# Nanobody design against a Streptomyces putative restriction endonuclease domain-containing protein

Target, a putative restriction endonuclease domain-containing protein from unclassified Streptomyces (possibly a single domain of it): MSAPMSYRPDVFRMILEVTSSNWADDTGTKVDAYARADVPVYVIADRHHDEVVIYTDPRAARYRLRRTFKRGTTLPLPDHLGVNIELSVDMLLD

Starting nanobody (VHH), numbered sequentially rather than by an antibody scheme: QVQLVETGGGSVQAGDSLTLSCAASERIDNILLIGWYRQVPGKEREPVAALSTSTDITNYADSVEGRFTISRDNAKNTMYLRMSSLKPEDTAVYYCAALAKDGGGPYEYYWGQGTQVTVSS

The two are predicted to dock like this:
Amino acid sequence: MSAPMSYRPDVFRMILEVTSSNWADDTGTKVDAYARADVPVYVIADRHHDEVVIYTDPRAARYRLRRTFKRGTTLPLPDHLGVNIELSVDMLLD
Amino acid sequence: QVQLVETGGGSVQAGDSLTLSCAASERIDNILLIGWYRQVPGKEREPVAALSTSTDITNYADSVEGRFTISRDNAKNTMYLRMSSLKPEDTAVYYCAALAKDGGGPYEYYWGQGTQVTVSS
């Protein structure tokens, strides 16, 4: 699941998948796998359903928090990165 | 494997300027977010500056606003932190970070190993 890196603190780890035809894997099987691996933040830019979903708070192999964002809005990044910054939902879905 | 490499650190006097650079060691397909962080020994790493390439929003820590500028050169796939009016309180190890893809994989955060900046009075 992880790539070799010179710096890899678990609290800063985030995975973002952009999906279209294979959305079922990203929205199903991978959600459980990333939660089991304690990935703190998992984001899906789901082009099939035209929405962005963020999963956080992995505990007992499940994410406890799930939020959905629509076009015309922005995805705020989790506070554990220490800055108030966001990603464009339209850019992720286009 | 992708590694971010910071350059440009060093020792300077208060009031001087420095520019830090951050480049990927291997190809990165797209960068959605860049950030600079710093750490003083014995303290938690703190954010300095961030830039979202998808919204053009920048954010700076209060302590550096007006003195530091985050930027990037798309042609070189390189990120910068221009630091001016440096103070002894800016002494720290500076780390760059990027939310980016490695080939066809997902977006992940990549971190550099840090570069030391020391500002003498």

All structures and binding effects described here were inferred by computation, and none was measured.

## Round 1: Y107K

With the starting nanobody as the reference, Y107K in CDR3 lowered computed binding. The binder's Tyr107 had formed a backbone-to-backbone hydrogen bond with target Leu16 while packing against Leu16 and Val18 of the same strand. The variant could not be placed reliably, so its contacts were unknown. A flexible, charged lysine was probably a poor substitute for an aromatic ring over these nonpolar side chains.

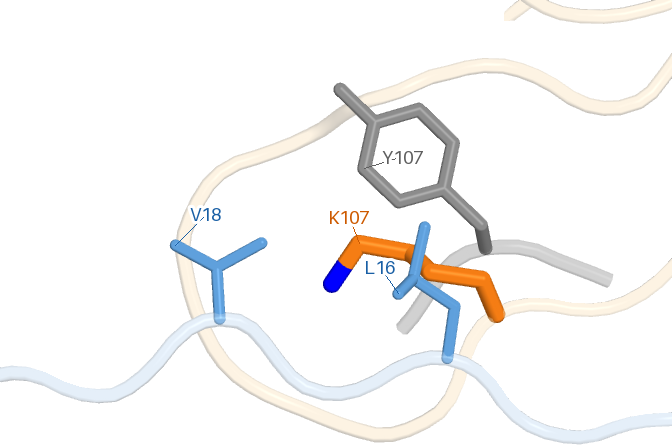
Y107K beside target Leu16 and Val18, with the old side chain in gray, the new one in orange and target residues in blue. Each close-up shows one of several predicted models, with close polar atoms joined by dashes; a bond that most other predictions lack is treated as absent in the text.

## Round 2: P106K

P106K, also in CDR3, was predicted to destabilize the complex severely. The binder's Pro106 had rested against target Ile15 and Glu17. Although lysine might in principle pair with that glutamate, no dependable binding geometry emerged. Proline restricts the backbone, so it may have held the loop in shape for the neighboring hydrogen bond.

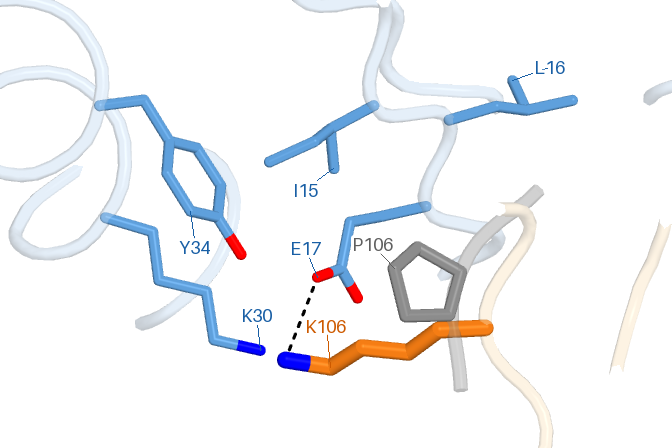
P106K with target Ile15, Leu16, Glu17, Lys30 and Tyr34.

## Round 3: Y107A, E108Y and Y109F

Computed binding fell sharply when Y107A, E108Y and Y109F were made together. These consecutive CDR3 residues had covered much of one target segment: Tyr107 lay on Leu16 and Val18, Glu108 on Ile15, and Tyr109 on Met14, also reaching Leu81. The variant's position on the target was uncertain, and this round alone could not apportion the loss.

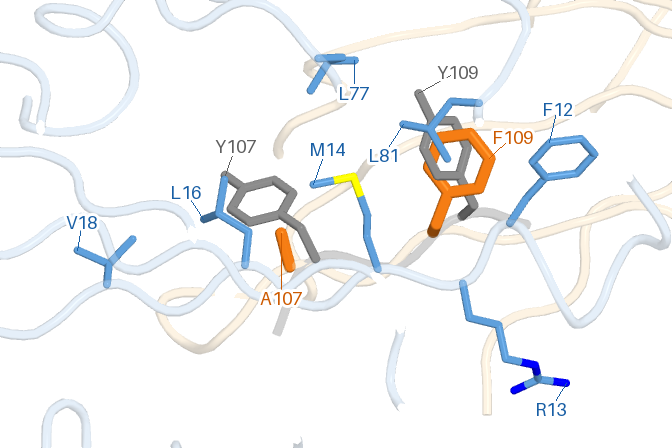
Y109F and Y107A among target Phe12, Met14, Leu16, Val18 and Leu81.

## Round 4: S52V, G105L and Y107S

The combination of S52V, G105L and Y107S was expected to reduce affinity. In CDR2, valine removed the hydroxyl of Ser52, a residue that had hydrogen-bonded to the backbone of target Glu86. In CDR3, leucine replaced a flexible glycine with no consistent target contact, and serine removed the ring at 107. Any of these could have contributed, and the modelled arrangement was too uncertain to interpret.

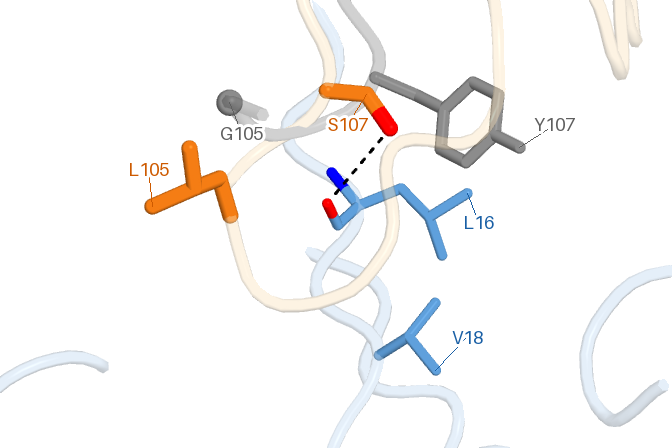
Y107S and G105L near target Leu16 and Val18.

## Round 5: Y110R

Y110R in CDR3 raised computed binding, and the variant became the reference. Neither tyrosine nor arginine touched the target consistently at this position. Elsewhere, the binder's Ser54 gained packing against target Ser88. An indirect effect on the loop was possible, but the contacts did not explain the improvement.

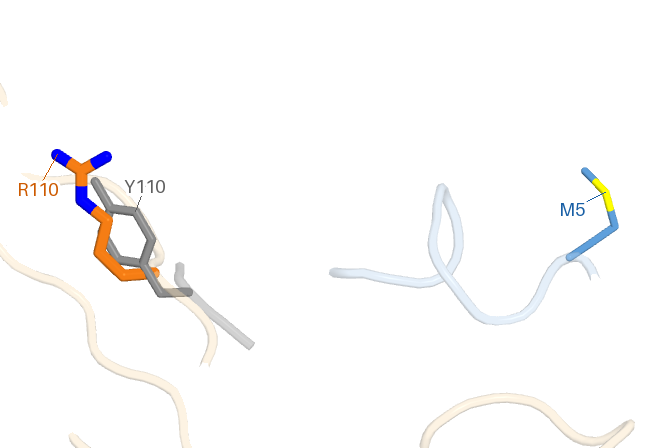
Y110R shown with target Met5.

## Round 6: Y107A

Made alone on the new reference, Y107A was expected to reduce affinity greatly. Alanine lacked the ring that had covered target Leu16 and Val18, and the variant had no trustworthy docked position. Since alanine can still make backbone hydrogen bonds, the result suggested that the tyrosine side chain mattered in its own right. Its removal might also have accounted for much of the loss in round 3.

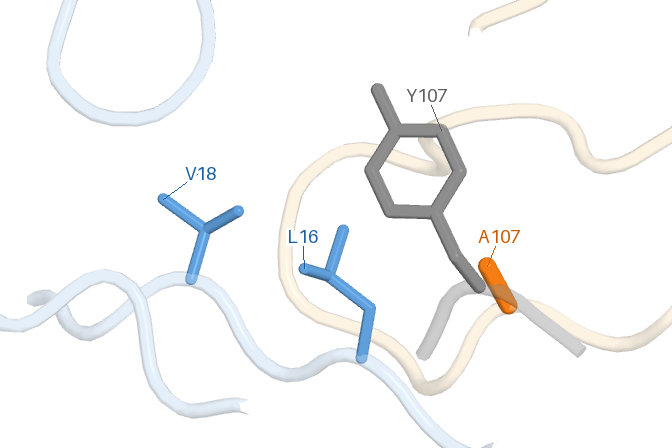
Y107A opposite target Leu16 and Val18.

## Round 7: L99F, K101R and Y109F

Together, the CDR3 changes L99F, K101R and Y109F were predicted to stabilize the complex, and all three entered the reference. The binder's Leu99 had packed only against target Met14, whereas Phe99 also reached Leu16. Arg101 touched target Val18, where lysine had made no lasting contact. In the preceding reference, Tyr109 lay against target Phe12 and Met14; Phe109 kept both and added Leu81.

In CDR2, Ala50 shifted from target Ile85 to Val83, and Asn59 lost its contact with Val83. Broader coverage of nonpolar surface plausibly explained the gain, although no single change could be credited.

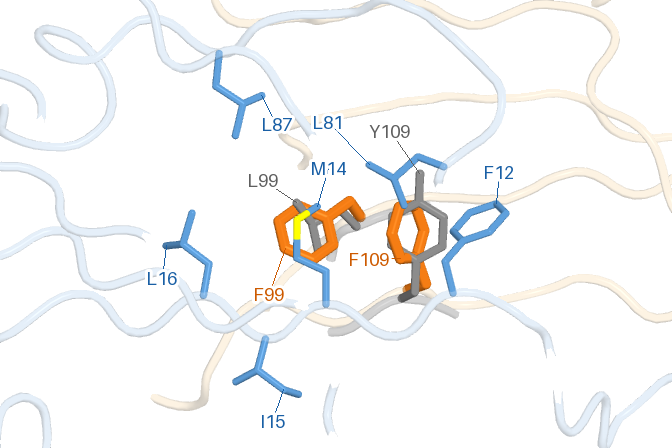
Y109F and L99F with target Phe12, Met14, Leu16 and Leu81.

## Round 8: F99Y

F99Y sent computed binding steeply down. The binder's Phe99 had sat against target Met14 and Leu16, and the tyrosine variant could not be positioned with confidence. The only chemical difference was a hydroxyl, which may have been too bulky for the site or buried without a hydrogen-bond partner.

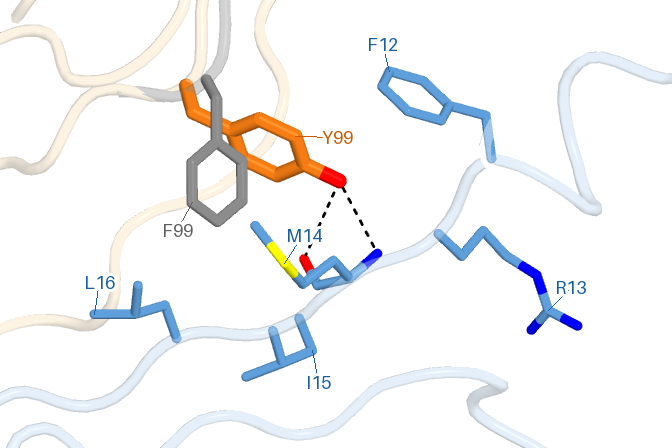
F99Y alongside target Phe12, Met14, Ile15 and Leu16.

## Round 9: L33F, S52T and N59S

L33F, S52T and N59S left computed binding essentially unchanged, and the reference was retained. In CDR1, Leu33 had packed against target Leu77, Ile85 and Leu87, while Phe33 met Val83 and Ile85. In CDR2, Ser52 and Asn59 had hydrogen-bonded to the backbones of target Glu86 and Asn84, respectively. Thr52 only grazed target residues 85 to 87, and Ser59 only brushed Val83.

The binder's Ser54 also lost its hydrogen bond to target Ser88, Thr55 lost its packing there, and framework Tyr37 gained contact with target Pro9. Why so many losses cost so little was unclear, but these hydrogen bonds did not appear indispensable in this combination.

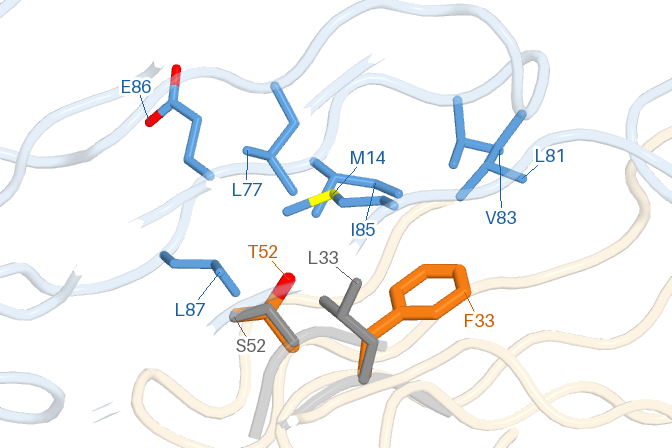
L33F and S52T with target Leu77, Val83, Ile85, Glu86 and Leu87.

## Round 10: L33R, S54I and F109I

A large destabilization of the complex was predicted for L33R, S54I and F109I. Arginine put a charge where the binder's Leu33 had met target Leu77, Ile85 and Leu87. Ser54 had hydrogen-bonded to the backbone of target Ser88 and packed against Ser88 and Met91, and its replacement had no hydroxyl. Ile109 lacked the ring that had spanned target Phe12, Met14 and Leu81. Each was a plausible liability, but no reliable model of the complex was available to distinguish them.

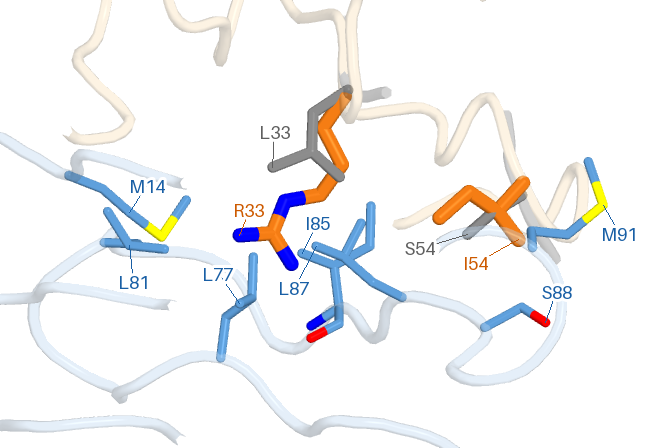
L33R and S54I, laid onto the reference pose, with target Leu77, Ile85, Leu87, Ser88 and Met91.

## Round 11: L32Y

Computed binding dropped substantially with L32Y in CDR1. The binder's Leu32 had bridged target Leu87 on a strand and Leu92 on a helix, but tyrosine kept only Leu92. Farther away, the binder's Phe109 lost contact with target Phe12, while framework Arg45 gained it. The larger, flatter side chain probably fitted poorly between the two leucines and may have shifted the binder.

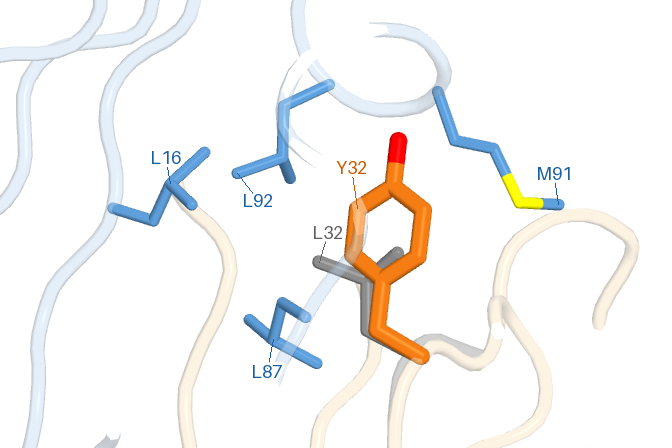
L32Y with target Leu16, Leu87, Met91 and Leu92.

## Round 12: Y107E

Y107E was expected to reduce affinity. The binder's Glu107 kept the backbone hydrogen bond and packing with target Leu16 but lost Val18, again suggesting that the ring supplied useful nonpolar coverage.

Other binder residues also moved. Leu32 exchanged target Leu87 and Leu92 for Met91, and framework Pro47 lost target Val83. The binder's Arg101 gained contact with target Leu16 but came close to target Arg47, a potentially repulsive pairing.

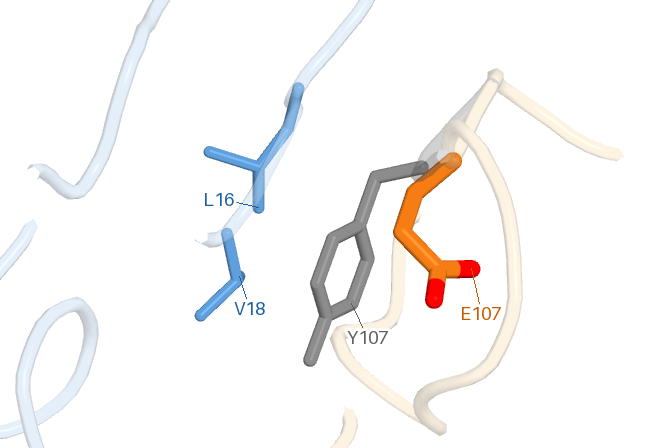
Y107E next to target Leu16 and Val18.

## Round 13: L33I

L33I was expected to enhance affinity and was carried into the reference. The binder's Ile33 kept target Ile85 and Leu87 but gave up Leu77, and Ala50 lost its contact with target Val83. These losses did not explain the gain. Isoleucine branches closer to the backbone than leucine and may have suited the local shape better.

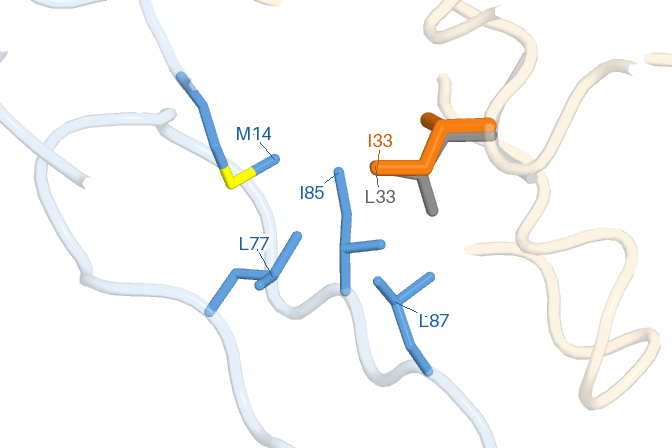
L33I among target Met14, Leu77, Ile85 and Leu87.

## Round 14: F109K

F109K was predicted to destabilize the complex strongly. In the reference, the binder's Phe109 packed against target Met14 and Leu81. No credible placement was found for the lysine variant. Burying a charge against those nonpolar residues would probably have been costly, in addition to losing the ring.

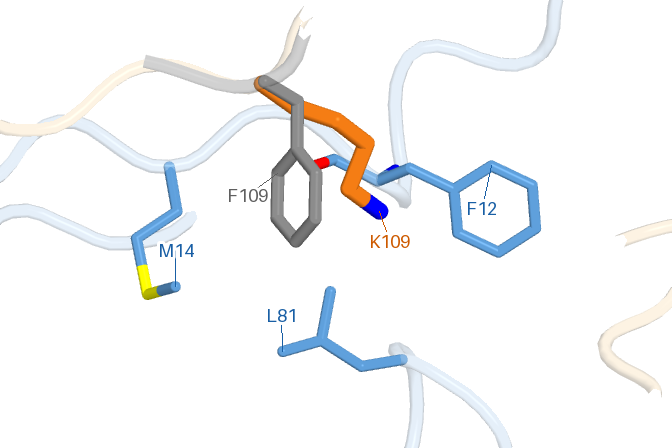
F109K, laid onto the reference pose, with target Phe12, Met14 and Leu81.

## Round 15: I33L, F99L and Y107A

Combining the reversions I33L and F99L with Y107A brought computed binding far below the reference. Each binder position lost a target partner: Leu33 kept Ile85 but not Leu87, Leu99 kept Met14 but not Leu16, and Ala107 kept Leu16 but not Val18. The backbone hydrogen bond at 107 survived, so thinner nonpolar packing was the likely cause.

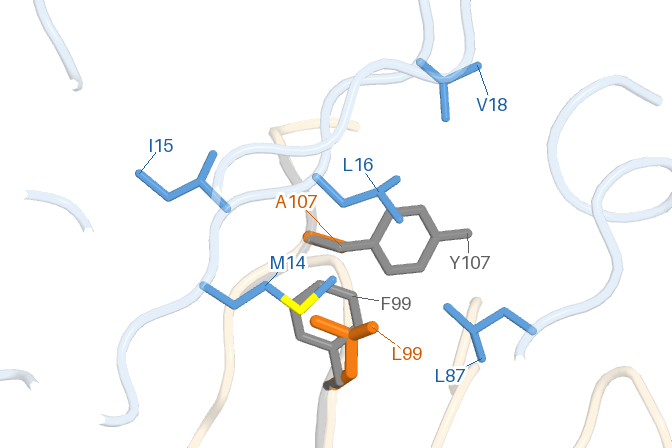
Y107A and F99L with target Met14, Leu16 and Val18.

## Round 16: Y107A

On the current reference, Y107A alone lowered computed binding, though less severely than in round 6. The binder's Ala107 retained its backbone hydrogen bond and packing with target Leu16 but could not reach Val18. Framework Tyr37 also lost its hydrogen bond to the backbone of target Leu81.

The changes adopted since round 6 may have helped hold the binder in place. The steeper fall in round 15 suggested that its two reversions had jointly added to the damage.

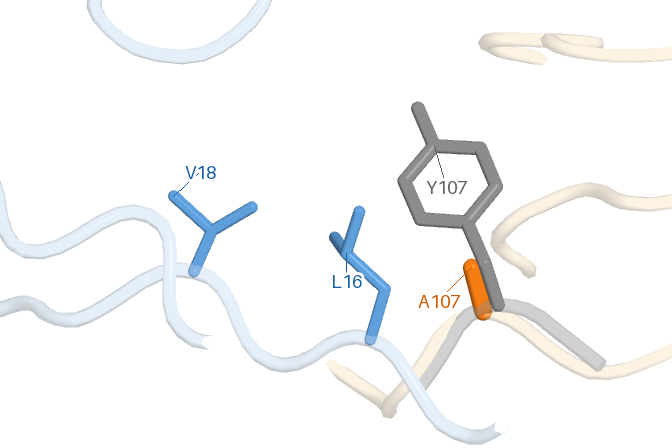
Y107A facing target Leu16 and Val18.

## Round 17: F109N

Computed binding went down with F109N. The binder's Asn109 formed a hydrogen bond to the backbone of target Phe12 but gave up the phenylalanine's packing on Met14 and Leu81. Framework Tyr37 picked up packing on target Leu81. The new interactions apparently did not repay the loss of the ring, although a neutral polar residue fared better here than lysine had.

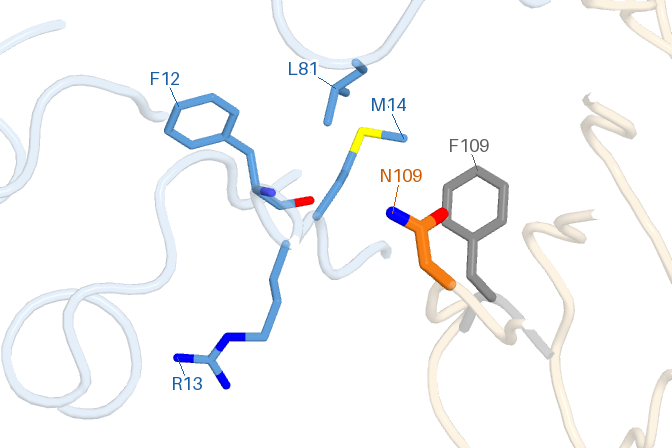
F109N with target Phe12, Arg13, Met14 and Leu81.

## Round 18: F99R

A major reduction in affinity was expected from F99R. It introduced a charged group where the binder's Phe99 had met target Met14 and Leu16, and the variant's binding geometry was unresolved. Taken with F99Y, this suggested that the site tolerated long side chains with polar tips poorly.

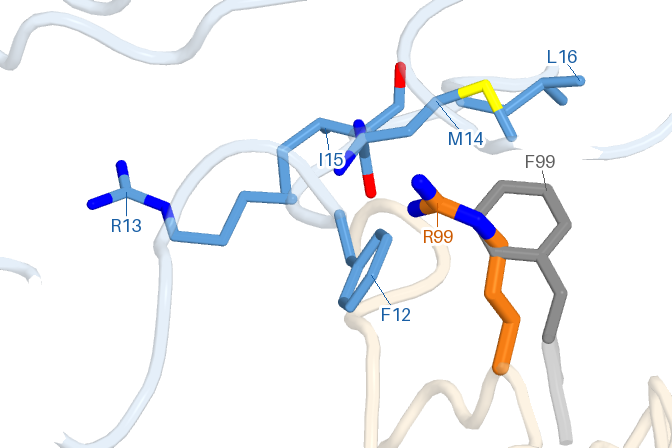
F99R, laid onto the reference pose, with target Phe12, Met14, Ile15 and Leu16.

## The best design and what the target favored

The reference from round 13 was the best overall: QVQLVETGGGSVQAGDSLTLSCAASERIDNILIIGWYRQVPGKEREPVAALSTSTDITNYADSVEGRFTISRDNAKNTMYLRMSSLKPEDTAVYYCAAFARDGGGPYEFRWGQGTQVTVSS

It carried L33I, L99F, K101R, Y109F and Y110R. Its predicted binding was far better than that of the starting nanobody, and its interface was modelled with confidence.

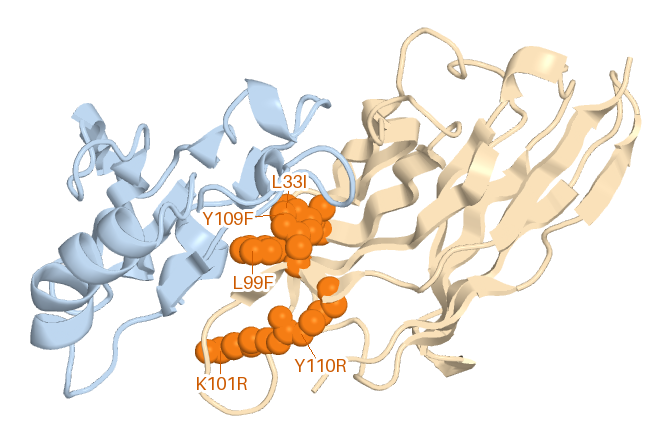
The final complex, with the target in pale blue, the binder in pale orange and side chains that differ from the start as orange spheres.

The predictions favored nonpolar coverage of target Met14, Leu16, Val18 and Leu81 by three CDR3 rings: Phe99, Tyr107 and Phe109. Pro106 was also worth keeping, possibly for loop shape. In CDR1, they favored branched aliphatic side chains, with Leu32 against target Leu87 and Leu92, and Ile33 against Ile85 and Leu87. Arg110 helped for reasons the contacts did not reveal, while Arg101 was never tested alone and made no steady contact in the final model.

Binder Tyr37, Ser52, Ser54 and Asn59 hydrogen-bonded to the backbones of target Leu81, Glu86, Ser88 and Asn84, respectively, although round 9 suggested some latitude in CDR2. Framework Tyr37, Arg45 and Trp111 surrounded target Phe12, and Pro47 covered target Gly82 and Val83. Those framework positions were never varied.

The predictions argued against charges at binder positions 99, 107 and 109, lysine at 106, tyrosine at 32 or 99, and shrinking the side chain at 107. They favored preserving close nonpolar packing, for which neither the retained hydrogen bond at 107 nor a new one at 109 was an adequate substitute.